Editing a minibinder against a SpoU-type RNA methyltransferase

Target, a tRNA/rRNA methyltransferase SpoU type domain-containing protein from Planctomycetia (possibly one domain of it): MLAVPEMRSGVNLSRIMRAAGCLGITQLIVEGNRKADPKISRGAEEHLSIRQCRTLEPVIKKLADDNYPVIGLEQTTGSHNLFTFDFPKKCILLIGHERTGIPELQLKLCDAMVEIPVFGFPDSYNASTAAIMAMYEYCKQHS

Starting design, a 65-residue minibinder: QSSAELQHQAMNRAWELYRAFLETDETYDEFEARARRIIEEELSPEQREVALAVVKRRRKAGERR

This is the structural model for those sequences.
């Protein structure tokens, strides 16, 4: 299950939705009112189970209480390396905001943190790129 | 290291202990006591609250394994 914060643009959201559709990650929680651009998502949203919400925290907390581990995706040296992180089969992958990462209130709901190593320049990935790579690794482990 | 980095380290250390516990025959009470000792020995005071929160959140899942 993927939890997506309110994005600054529909481009990132639409790319995430297309990739989730292709990868068979069909359950999304999406914060905010933004809709996918079908020219980018290629209609993937019509085949996804999307729960839109005003804020992520209550929805994530309810699922965490229903035994969903919460795995945060954020670049820090204190996070687990995506290449070696062992994903629980049942979990929520929580995506950080494009510029500011995962808010404090959402961090308090996380059970583990994962980063994607950067070997070159620039020193960070676009939020949709990071989400897609993490989803791919999850599917590699559980496909 | 930043405050966020220290919190992520604490969280991930508790998660590692929990995942390792799943491979043992310990009860959750035994695990929690052992995890608390490790957390107190290895982590700073600022980190302990975050780590212990992960351990507390996982109890129901750990008891059902």
């Amino acid at each position: 299950m993927l939890a997506v914060p309110e994005m600054r643009s529909g481009v990132n959201l639409s790319r995430i939705m297309r990739a989730a559709g292709c990868l068979g990650i069909t359950q999304l929680i999406v914060e905010g009112n933004r809709k996918a651009d079908p020219k980018i998502s290629r209609g993937a949203e019509e085949h996804l189970s999307i729960r839109q919400c005003r804020t992520l925290e209550p929805v994530i907390k309810k699922l965490a209480d229903d035994n969903y581990p919460v795995i945060g995706l954020e670049q820090t040296t204190g996070s687990h390396n995506l290449f070696t992180f062992d994903f629980p089969k049942k979990c929520i992958l929580l995506i950080g905001h494009e510029r500011t990462g995962i808010p404090e209130l959402q961090l308090k709901l996380c059970d583990a943190m994962v980063e994607i190593p950067v070997f070159g320049f620039p020193d960070s990935y676009n939020a949709s790129t990071a989400a897609i790579m993490a989803m791919y690794e999850y599917c590699k482990q559980h496909s | 290291q930043s405050s966020a980095e220290l919190q992520h380290q604490a969280m991930n250390r508790a998660w590692e202990l929990y995942r390792a516990f799943l491979e043992t025959d310990e009860t959750y009470d035994e695990f929690e006591a052992r995890a608390r000792r490790i957390i107190e020995e290895e982590l700073s005071p600022e980190q302990r609250e975050v780590a212990l929160a992960v351990v507390k959140r996982r109890r129901k899942a750990g008891e059902r394994r």

The site centred on the target's Cys110 and Asp111 and the adjoining strand residues Ala112 and Met113. Around them lay a loop running from Glu74 to His80, a helix bearing Glu104 and Leu107, and further loop residues including Asn67, Pro69, Asp86 and Pro88. The binder met this surface with its first and third helices. All structures and binding outcomes here were predicted by computation, and none was measured.

Round 1 changed the binder's methionine 11 to isoleucine, and predicted affinity was higher. Methionine, on the first helix, had rested against target residues Cys110 through Met113. Isoleucine kept those contacts and added the target's Leu107, so its stiffer, branched shape may have fitted this largely nonpolar patch better. Elsewhere, the binder's His8 gained hydrogen bonds to target Glu74 and Ser79, and its Arg57 came against target Leu109. The edit was carried forward.

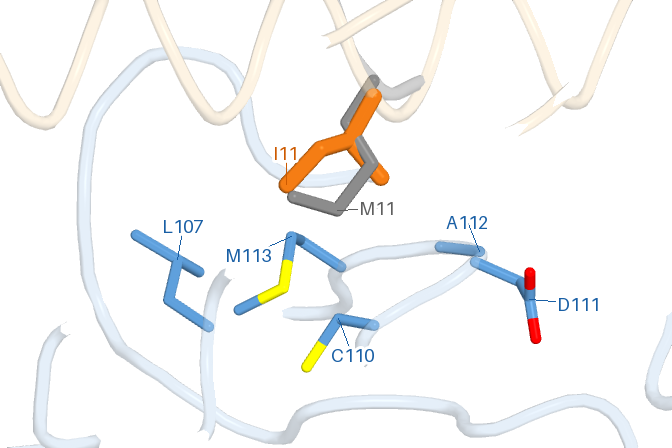
Methionine 11 to isoleucine beside target Leu107 and Cys110 through Met113, with the old side chain in gray, the new one in orange and target residues in blue. In every panel, a dashed line is a polar contact in that particular model; the text counts only contacts that most of the models share.

Round 2 took isoleucine 11 to leucine. The variant was predicted to bind far more weakly than the best design so far, and it could not be placed reliably on the target. Leucine is as large and hydrophobic as isoleucine but branches one carbon farther from the backbone. The patch between target Leu107 and Met113 therefore seemed sensitive to shape. Isoleucine stayed.

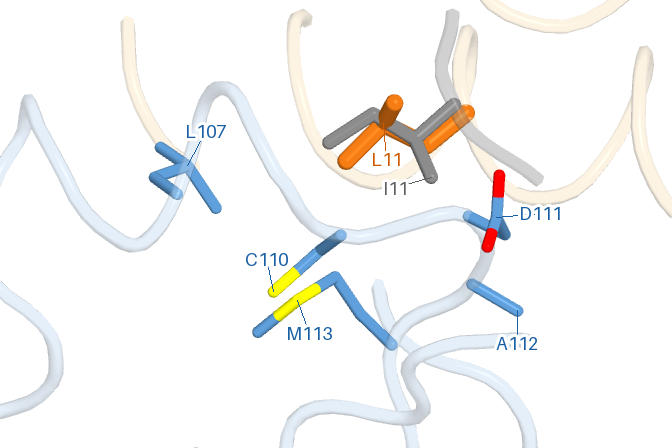
Isoleucine 11 to leucine, with target Leu107 and Cys110 through Met113.

In round 3, valine 54 went to alanine, which underperformed in silico. Valine, on the binder's third helix, had leaned on the target's Asp111, while alanine made no lasting contact. Removing the methyl branches probably left a gap at the interface or loosened the binder's own packing. The edit was dropped.

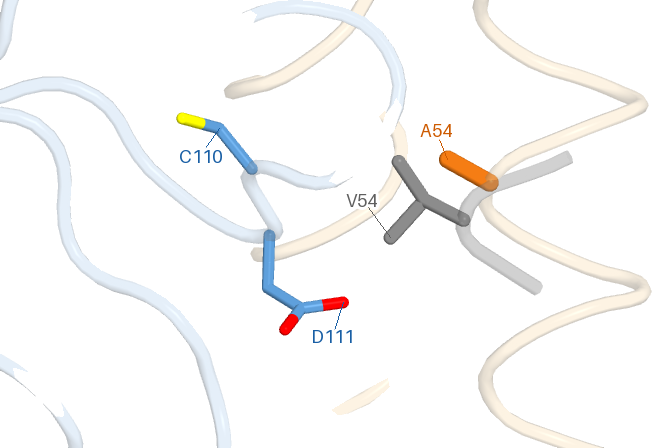
Valine 54 to alanine, near target Cys110 and Asp111.

Round 4 changed asparagine 12 to phenylalanine, and predicted affinity was much lower, with no dependable binding arrangement. The asparagine, on the first helix, had hydrogen-bonded to the backbone of target Gly78 and Met113 and lain against target His80. A phenyl ring cannot supply those bonds and was probably too bulky for the space. Asparagine was retained.

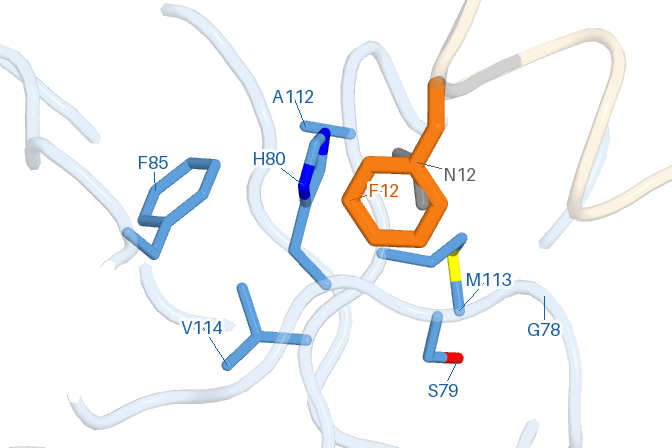
Asparagine 12 to phenylalanine, laid onto the earlier design's pose, with target Gly78, His80 and Met113.

Histidine 8 to glutamine, in round 5, underperformed badly in silico and left the binder's position uncertain. The histidine had hydrogen-bonded to target Glu74 and Ser79 while nestling among target Thr76, Gly78, Leu107 and Met113. Glutamine can also donate and accept hydrogen bonds, so what was missing may have been the rigid ring, which holds its nitrogens in place and offers a flat face for packing. The edit was set aside.

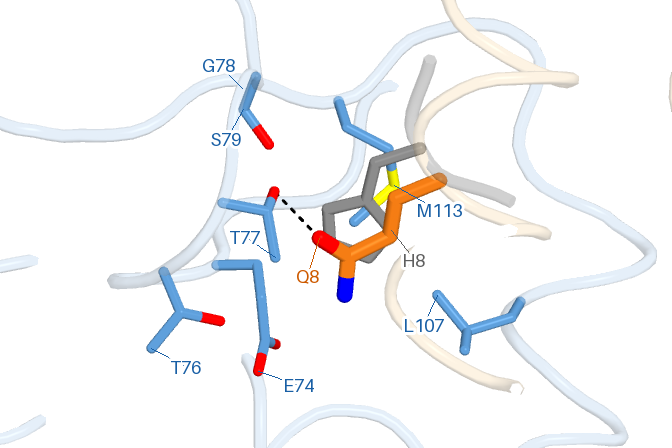
Histidine 8 to glutamine, among target Glu74, Thr76, Gly78, Ser79, Leu107 and Met113.

Round 6 changed arginine 58 to phenylalanine. Predicted affinity was far lower, and no trustworthy complex emerged. From the third helix, the arginine had formed a salt bridge with target Asp111 and touched target Pro69. An aromatic ring can sit well against a proline, but here it would have left the aspartate short of a charged partner, which was the likely cost. Arginine stayed.

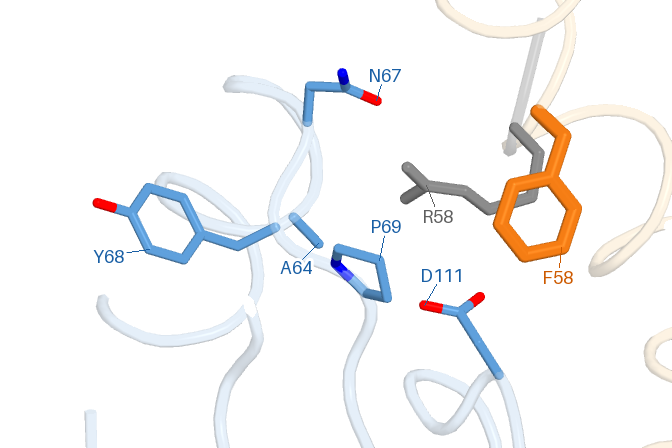
Arginine 58 to phenylalanine, with target Asn67, Pro69 and Asp111.

Round 7 took tryptophan 15 to tyrosine, giving a variant predicted to bind much more weakly and with no settled placement. The binder's indole had spread across target Pro69, Pro88, Asp111 and Ala112. Tyrosine is still aromatic, but its smaller ring probably could not cover a surface stretching from one proline to the other. Tryptophan was kept.

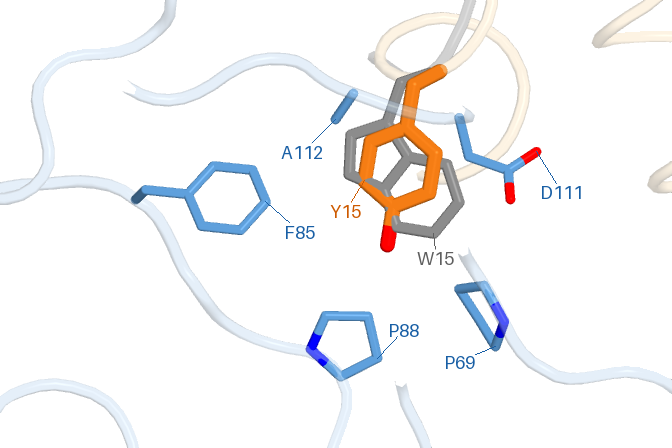
Tryptophan 15 to tyrosine, with target Pro69, Pro88, Asp111 and Ala112.

In round 8, arginine 57 went to tyrosine and underperformed by a wide margin in silico, without a credible bound structure. This third-helix arginine had paired with target Asp111, hydrogen-bonded to the backbone of target Lys108 and Cys110, and lain along target Leu109. Backbone carbonyls at the end of a helix are good partners for a positive guanidinium group, and a neutral hydroxyl was unlikely to satisfy both them and the aspartate. The edit was discarded.

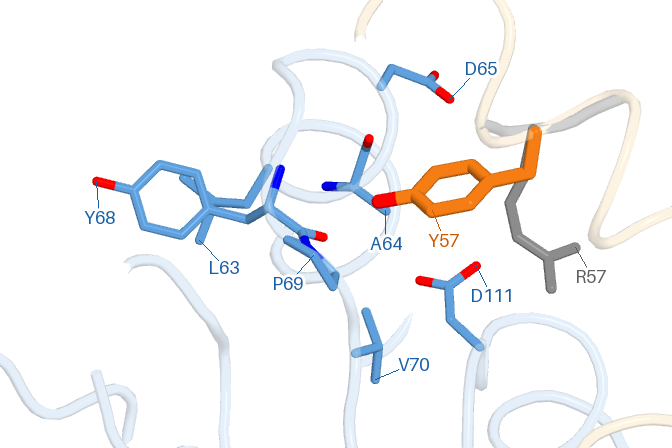
Arginine 57 to tyrosine, laid onto the earlier design's pose, with target Ala64, Tyr68, Pro69 and Asp111.

Round 9 changed arginine 58 to glutamine. Predicted affinity was again far lower, and the binding mode was unresolved. Glutamine is polar and flexible, but it is shorter than arginine and cannot form the salt bridge to target Asp111. Taken with the phenylalanine result, this suggested that the position depended on positive charge, reach or both. Arginine remained.

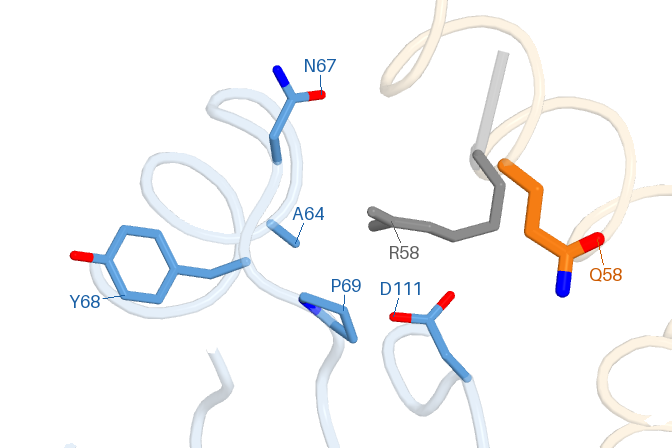
Arginine 58 to glutamine, laid onto the earlier design's pose, with target Asn67, Pro69 and Asp111.

Round 10 took glutamate 16 to alanine, and the variant outperformed the best design so far in silico. The glutamate had touched target His80, whereas alanine had no consistent contact with the target. The contacts did not explain the gain. Alanine may have steadied the first helix, or removed a negative charge that was poorly placed. The edit was carried forward alongside Ile11.

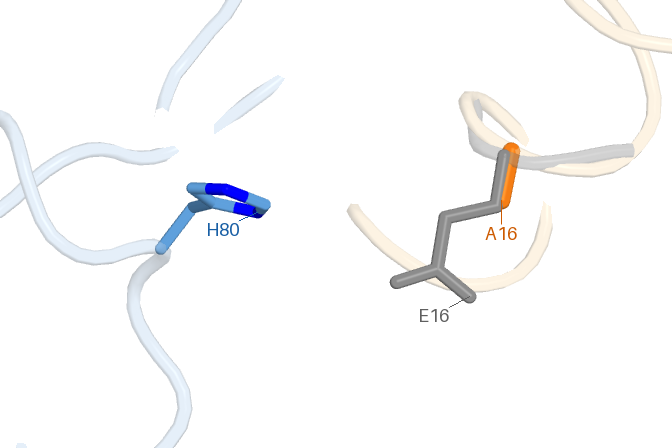
Glutamate 16 to alanine, beside target His80.

Asparagine 12 to methionine, in round 11, was predicted to bind far more weakly, and the binder found no reliable seat. Methionine is more pliable than phenylalanine, yet it too cannot replace the hydrogen bonds to the backbone of target Gly78 and Met113. Both results pointed to a need for a small polar side chain, though neither separated size from hydrogen bonding. Asparagine stayed.

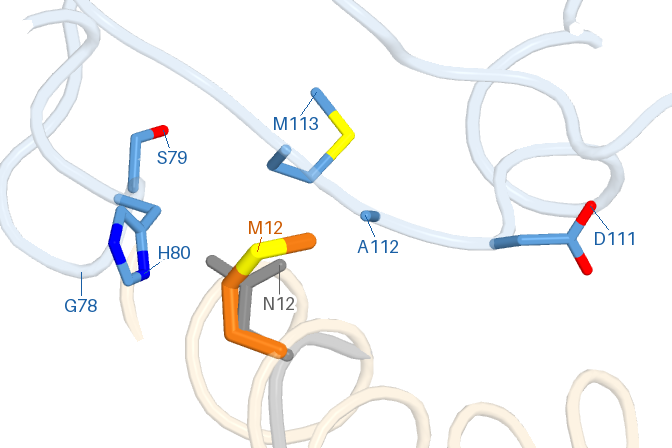
Asparagine 12 to methionine, laid onto the earlier design's pose, with target Gly78, His80 and Met113.

Round 12 tried valine 54 to alanine in the design that now carried Ala16. Predicted affinity was much lower, a larger loss than in round 3, and this time the complex could not be modelled with confidence. Valine's contact with target Asp111 seemed too modest to explain so much, so it may also have supported the third helix. Valine was kept.

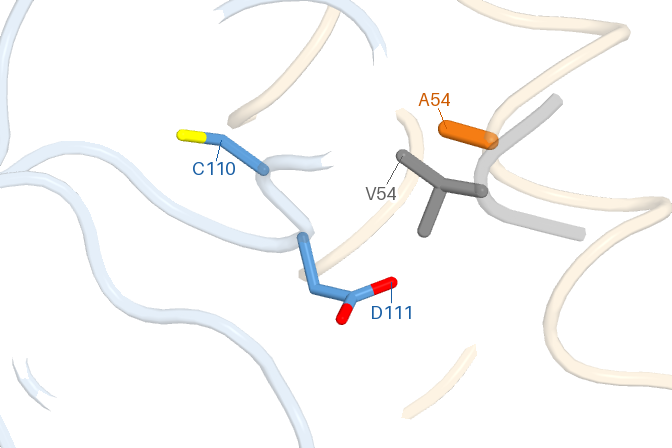
Valine 54 to alanine, with target Cys110 and Asp111.

In round 13, arginine 19 went to alanine. It underperformed severely in silico and gave no convincing placement. The arginine had hydrogen-bonded to the backbone of target Asp86 in the starting design and formed a salt bridge with that residue in the best design so far. Alanine has neither the reach nor the charge, and probably left this end of the first helix untethered. The edit was dropped.

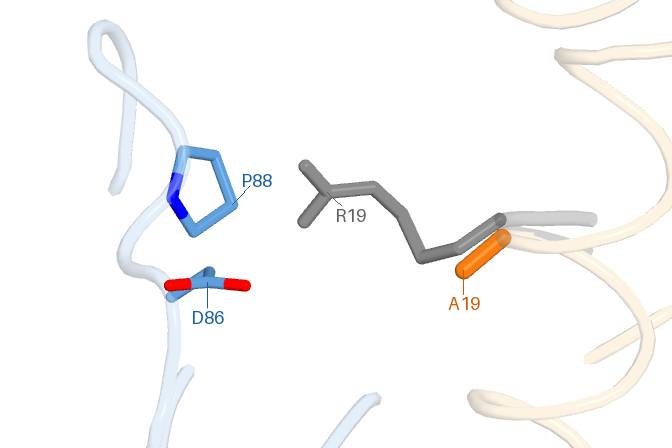
Arginine 19 to alanine, near target Asp86 and Pro88.

Round 14 changed isoleucine 11 to valine, and predicted affinity was far lower, with the binder's position in doubt. Valine keeps the branch next to the backbone but is a carbon shorter, and probably underfilled the patch formed by target Leu107 and Cys110 through Met113. Isoleucine and the original, flexible methionine may both have reached a space that valine was too short, and leucine too differently shaped, to fill. Isoleucine remained.

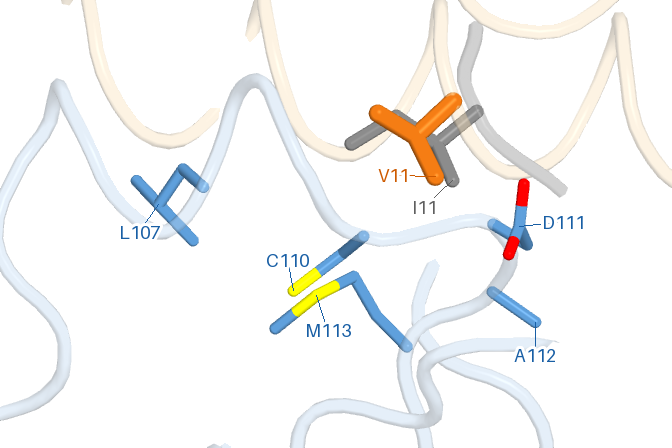
Isoleucine 11 to valine, with target Leu107 and Cys110 through Met113.

Round 15 took glutamine 9 to methionine, which left predicted affinity about the same. The binder's glutamine had only grazed target Gly78, and methionine settled against it more fully. A glycine offers little surface to bury, which may be why the added contact made no clear difference. The edit was not carried forward.

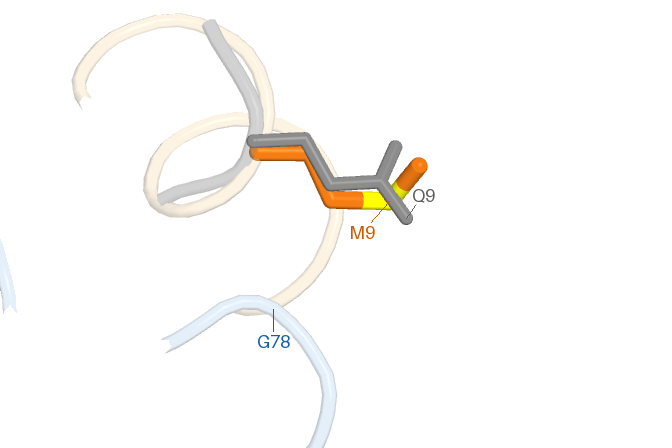
Glutamine 9 to methionine, beside target Gly78.

Round 16 changed alanine 4 to arginine, and the variant was predicted to bind more tightly. Alanine, near the start of the first helix, had scarcely reached target Thr76. Arginine formed salt bridges with target Glu74 and Glu104, hydrogen-bonded to the backbone of target Ile102 and lay against target Leu107. A long, positive side chain appeared well suited to this acidic corner. The binder's Gln7 also gained a hydrogen bond to target Glu104, while its Glu5 and Ile11 lost packing contacts with target Thr77 and Cys110, respectively. Arg4 joined Ile11 and Ala16 in the best design so far.

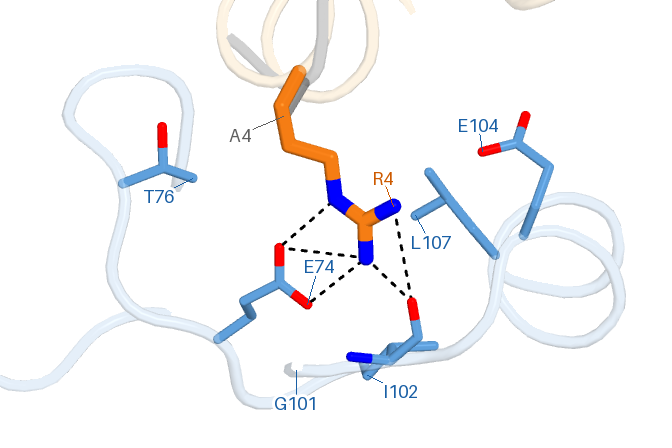
Alanine 4 to arginine, with target Glu74, Thr76, Ile102, Glu104 and Leu107.

In round 17, valine 54 to alanine was applied to the design with Arg4, and it underperformed heavily in silico. Valine had only brushed target Cys110 and Asp111, and alanine held no contact. The binder's Arg19 and Arg58 lost hydrogen bonds to the backbone of target Asp86 and Ala64, respectively. New contacts from its Glu5 to target Thr76 and Thr77, and from its Arg65 to target Asn67, did not compensate. These scattered changes suggested that valine helped to set how the binder sat, and it was retained.

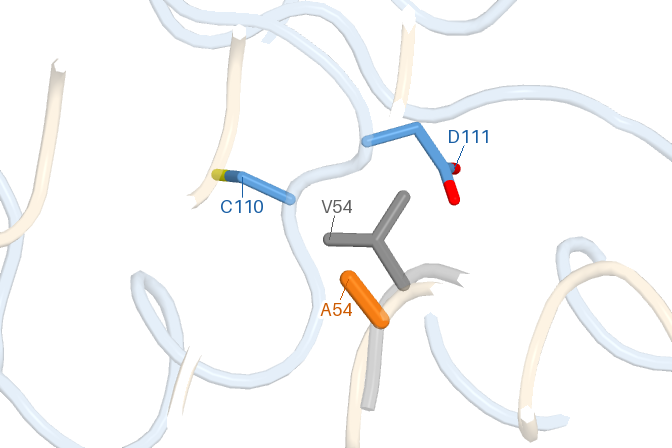
Valine 54 to alanine, beside target Cys110 and Asp111.

Glutamine 7 to alanine, in round 18, left predicted affinity essentially unchanged. The glutamine's hydrogen bond to target Glu104 and its contact with target Leu107 disappeared, while the binder's Glu5 regained contact with target Thr77. Glutamine may have been dispensable because the binder's Arg4 already engaged both of its partners. The edit was not adopted.

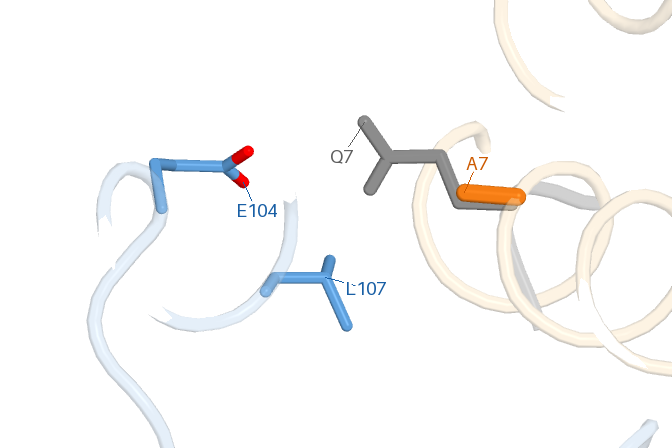
Glutamine 7 to alanine, with target Glu104 and Leu107.

Round 19 changed arginine 58 to glutamate, and the variant was predicted to bind far more weakly. Arginine had formed a salt bridge with target Asp111 and a hydrogen bond to the backbone of target Ala64. Glutamate lost both and put a negative charge beside the aspartate, which probably repelled it. The binder's Arg19 also lost its bond to target Asp86, and gains from binder Glu5 to target Thr77 and binder Arg65 to target Asn67 did not offset the losses. Arginine stayed.

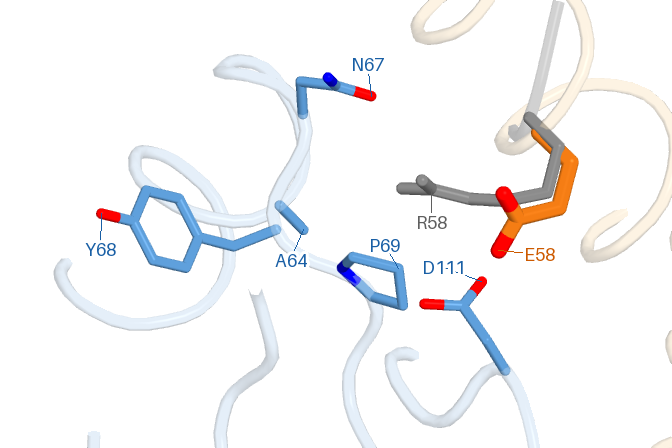
Arginine 58 to glutamate, with target Ala64, Asn67, Pro69 and Asp111.

The best design overall came from round 16 and combined alanine 4 to arginine, methionine 11 to isoleucine and glutamate 16 to alanine. Its predicted affinity was far higher than the starting design's, and its interface was modelled with confidence.

Final design: QSSRELQHQAINRAWALYRAFLETDETYDEFEARARRIIEEELSPEQREVALAVVKRRRKAGERR

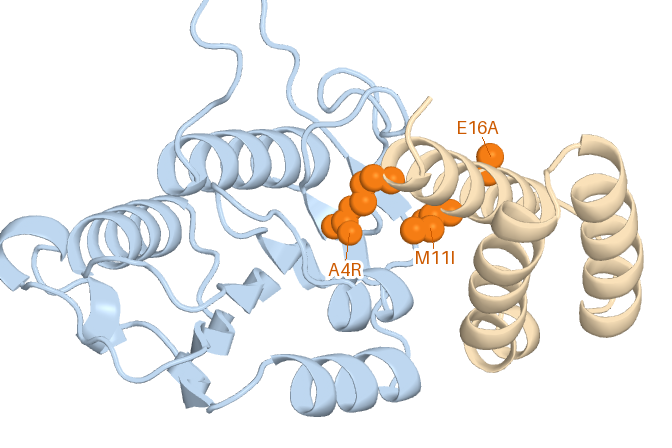
The whole final complex, with the target in pale blue, the binder in pale orange and the side chains that differ from the start as orange spheres.

Against this target, the predictions favored a closely fitted stripe along the binder's first helix. It needed a histidine ring at position 8 for target Glu74 and Ser79, isoleucine at 11 between target Leu107 and Met113, a small amide at 12 for the backbone of target Gly78 and Met113, and a broad tryptophan at 15 across target Pro69 and Pro88. Around this stripe they favored arginines facing the target's acidic residues, with binder position 4 at Glu74 and Glu104, position 19 at Asp86, and positions 57 and 58 at Asp111. Valine was preferred to alanine at binder position 54 despite its light contact, and alanine to glutamate at 16, while positions 7 and 9 tolerated the edits tried.

The predictions argued against even conservative substitutions at binder positions 8 and 15, leucine or valine at 11, and larger hydrophobic side chains at 12. They also disfavored giving up the arginine at 19, 57 or 58, or placing a negative charge next to the target's Asp111.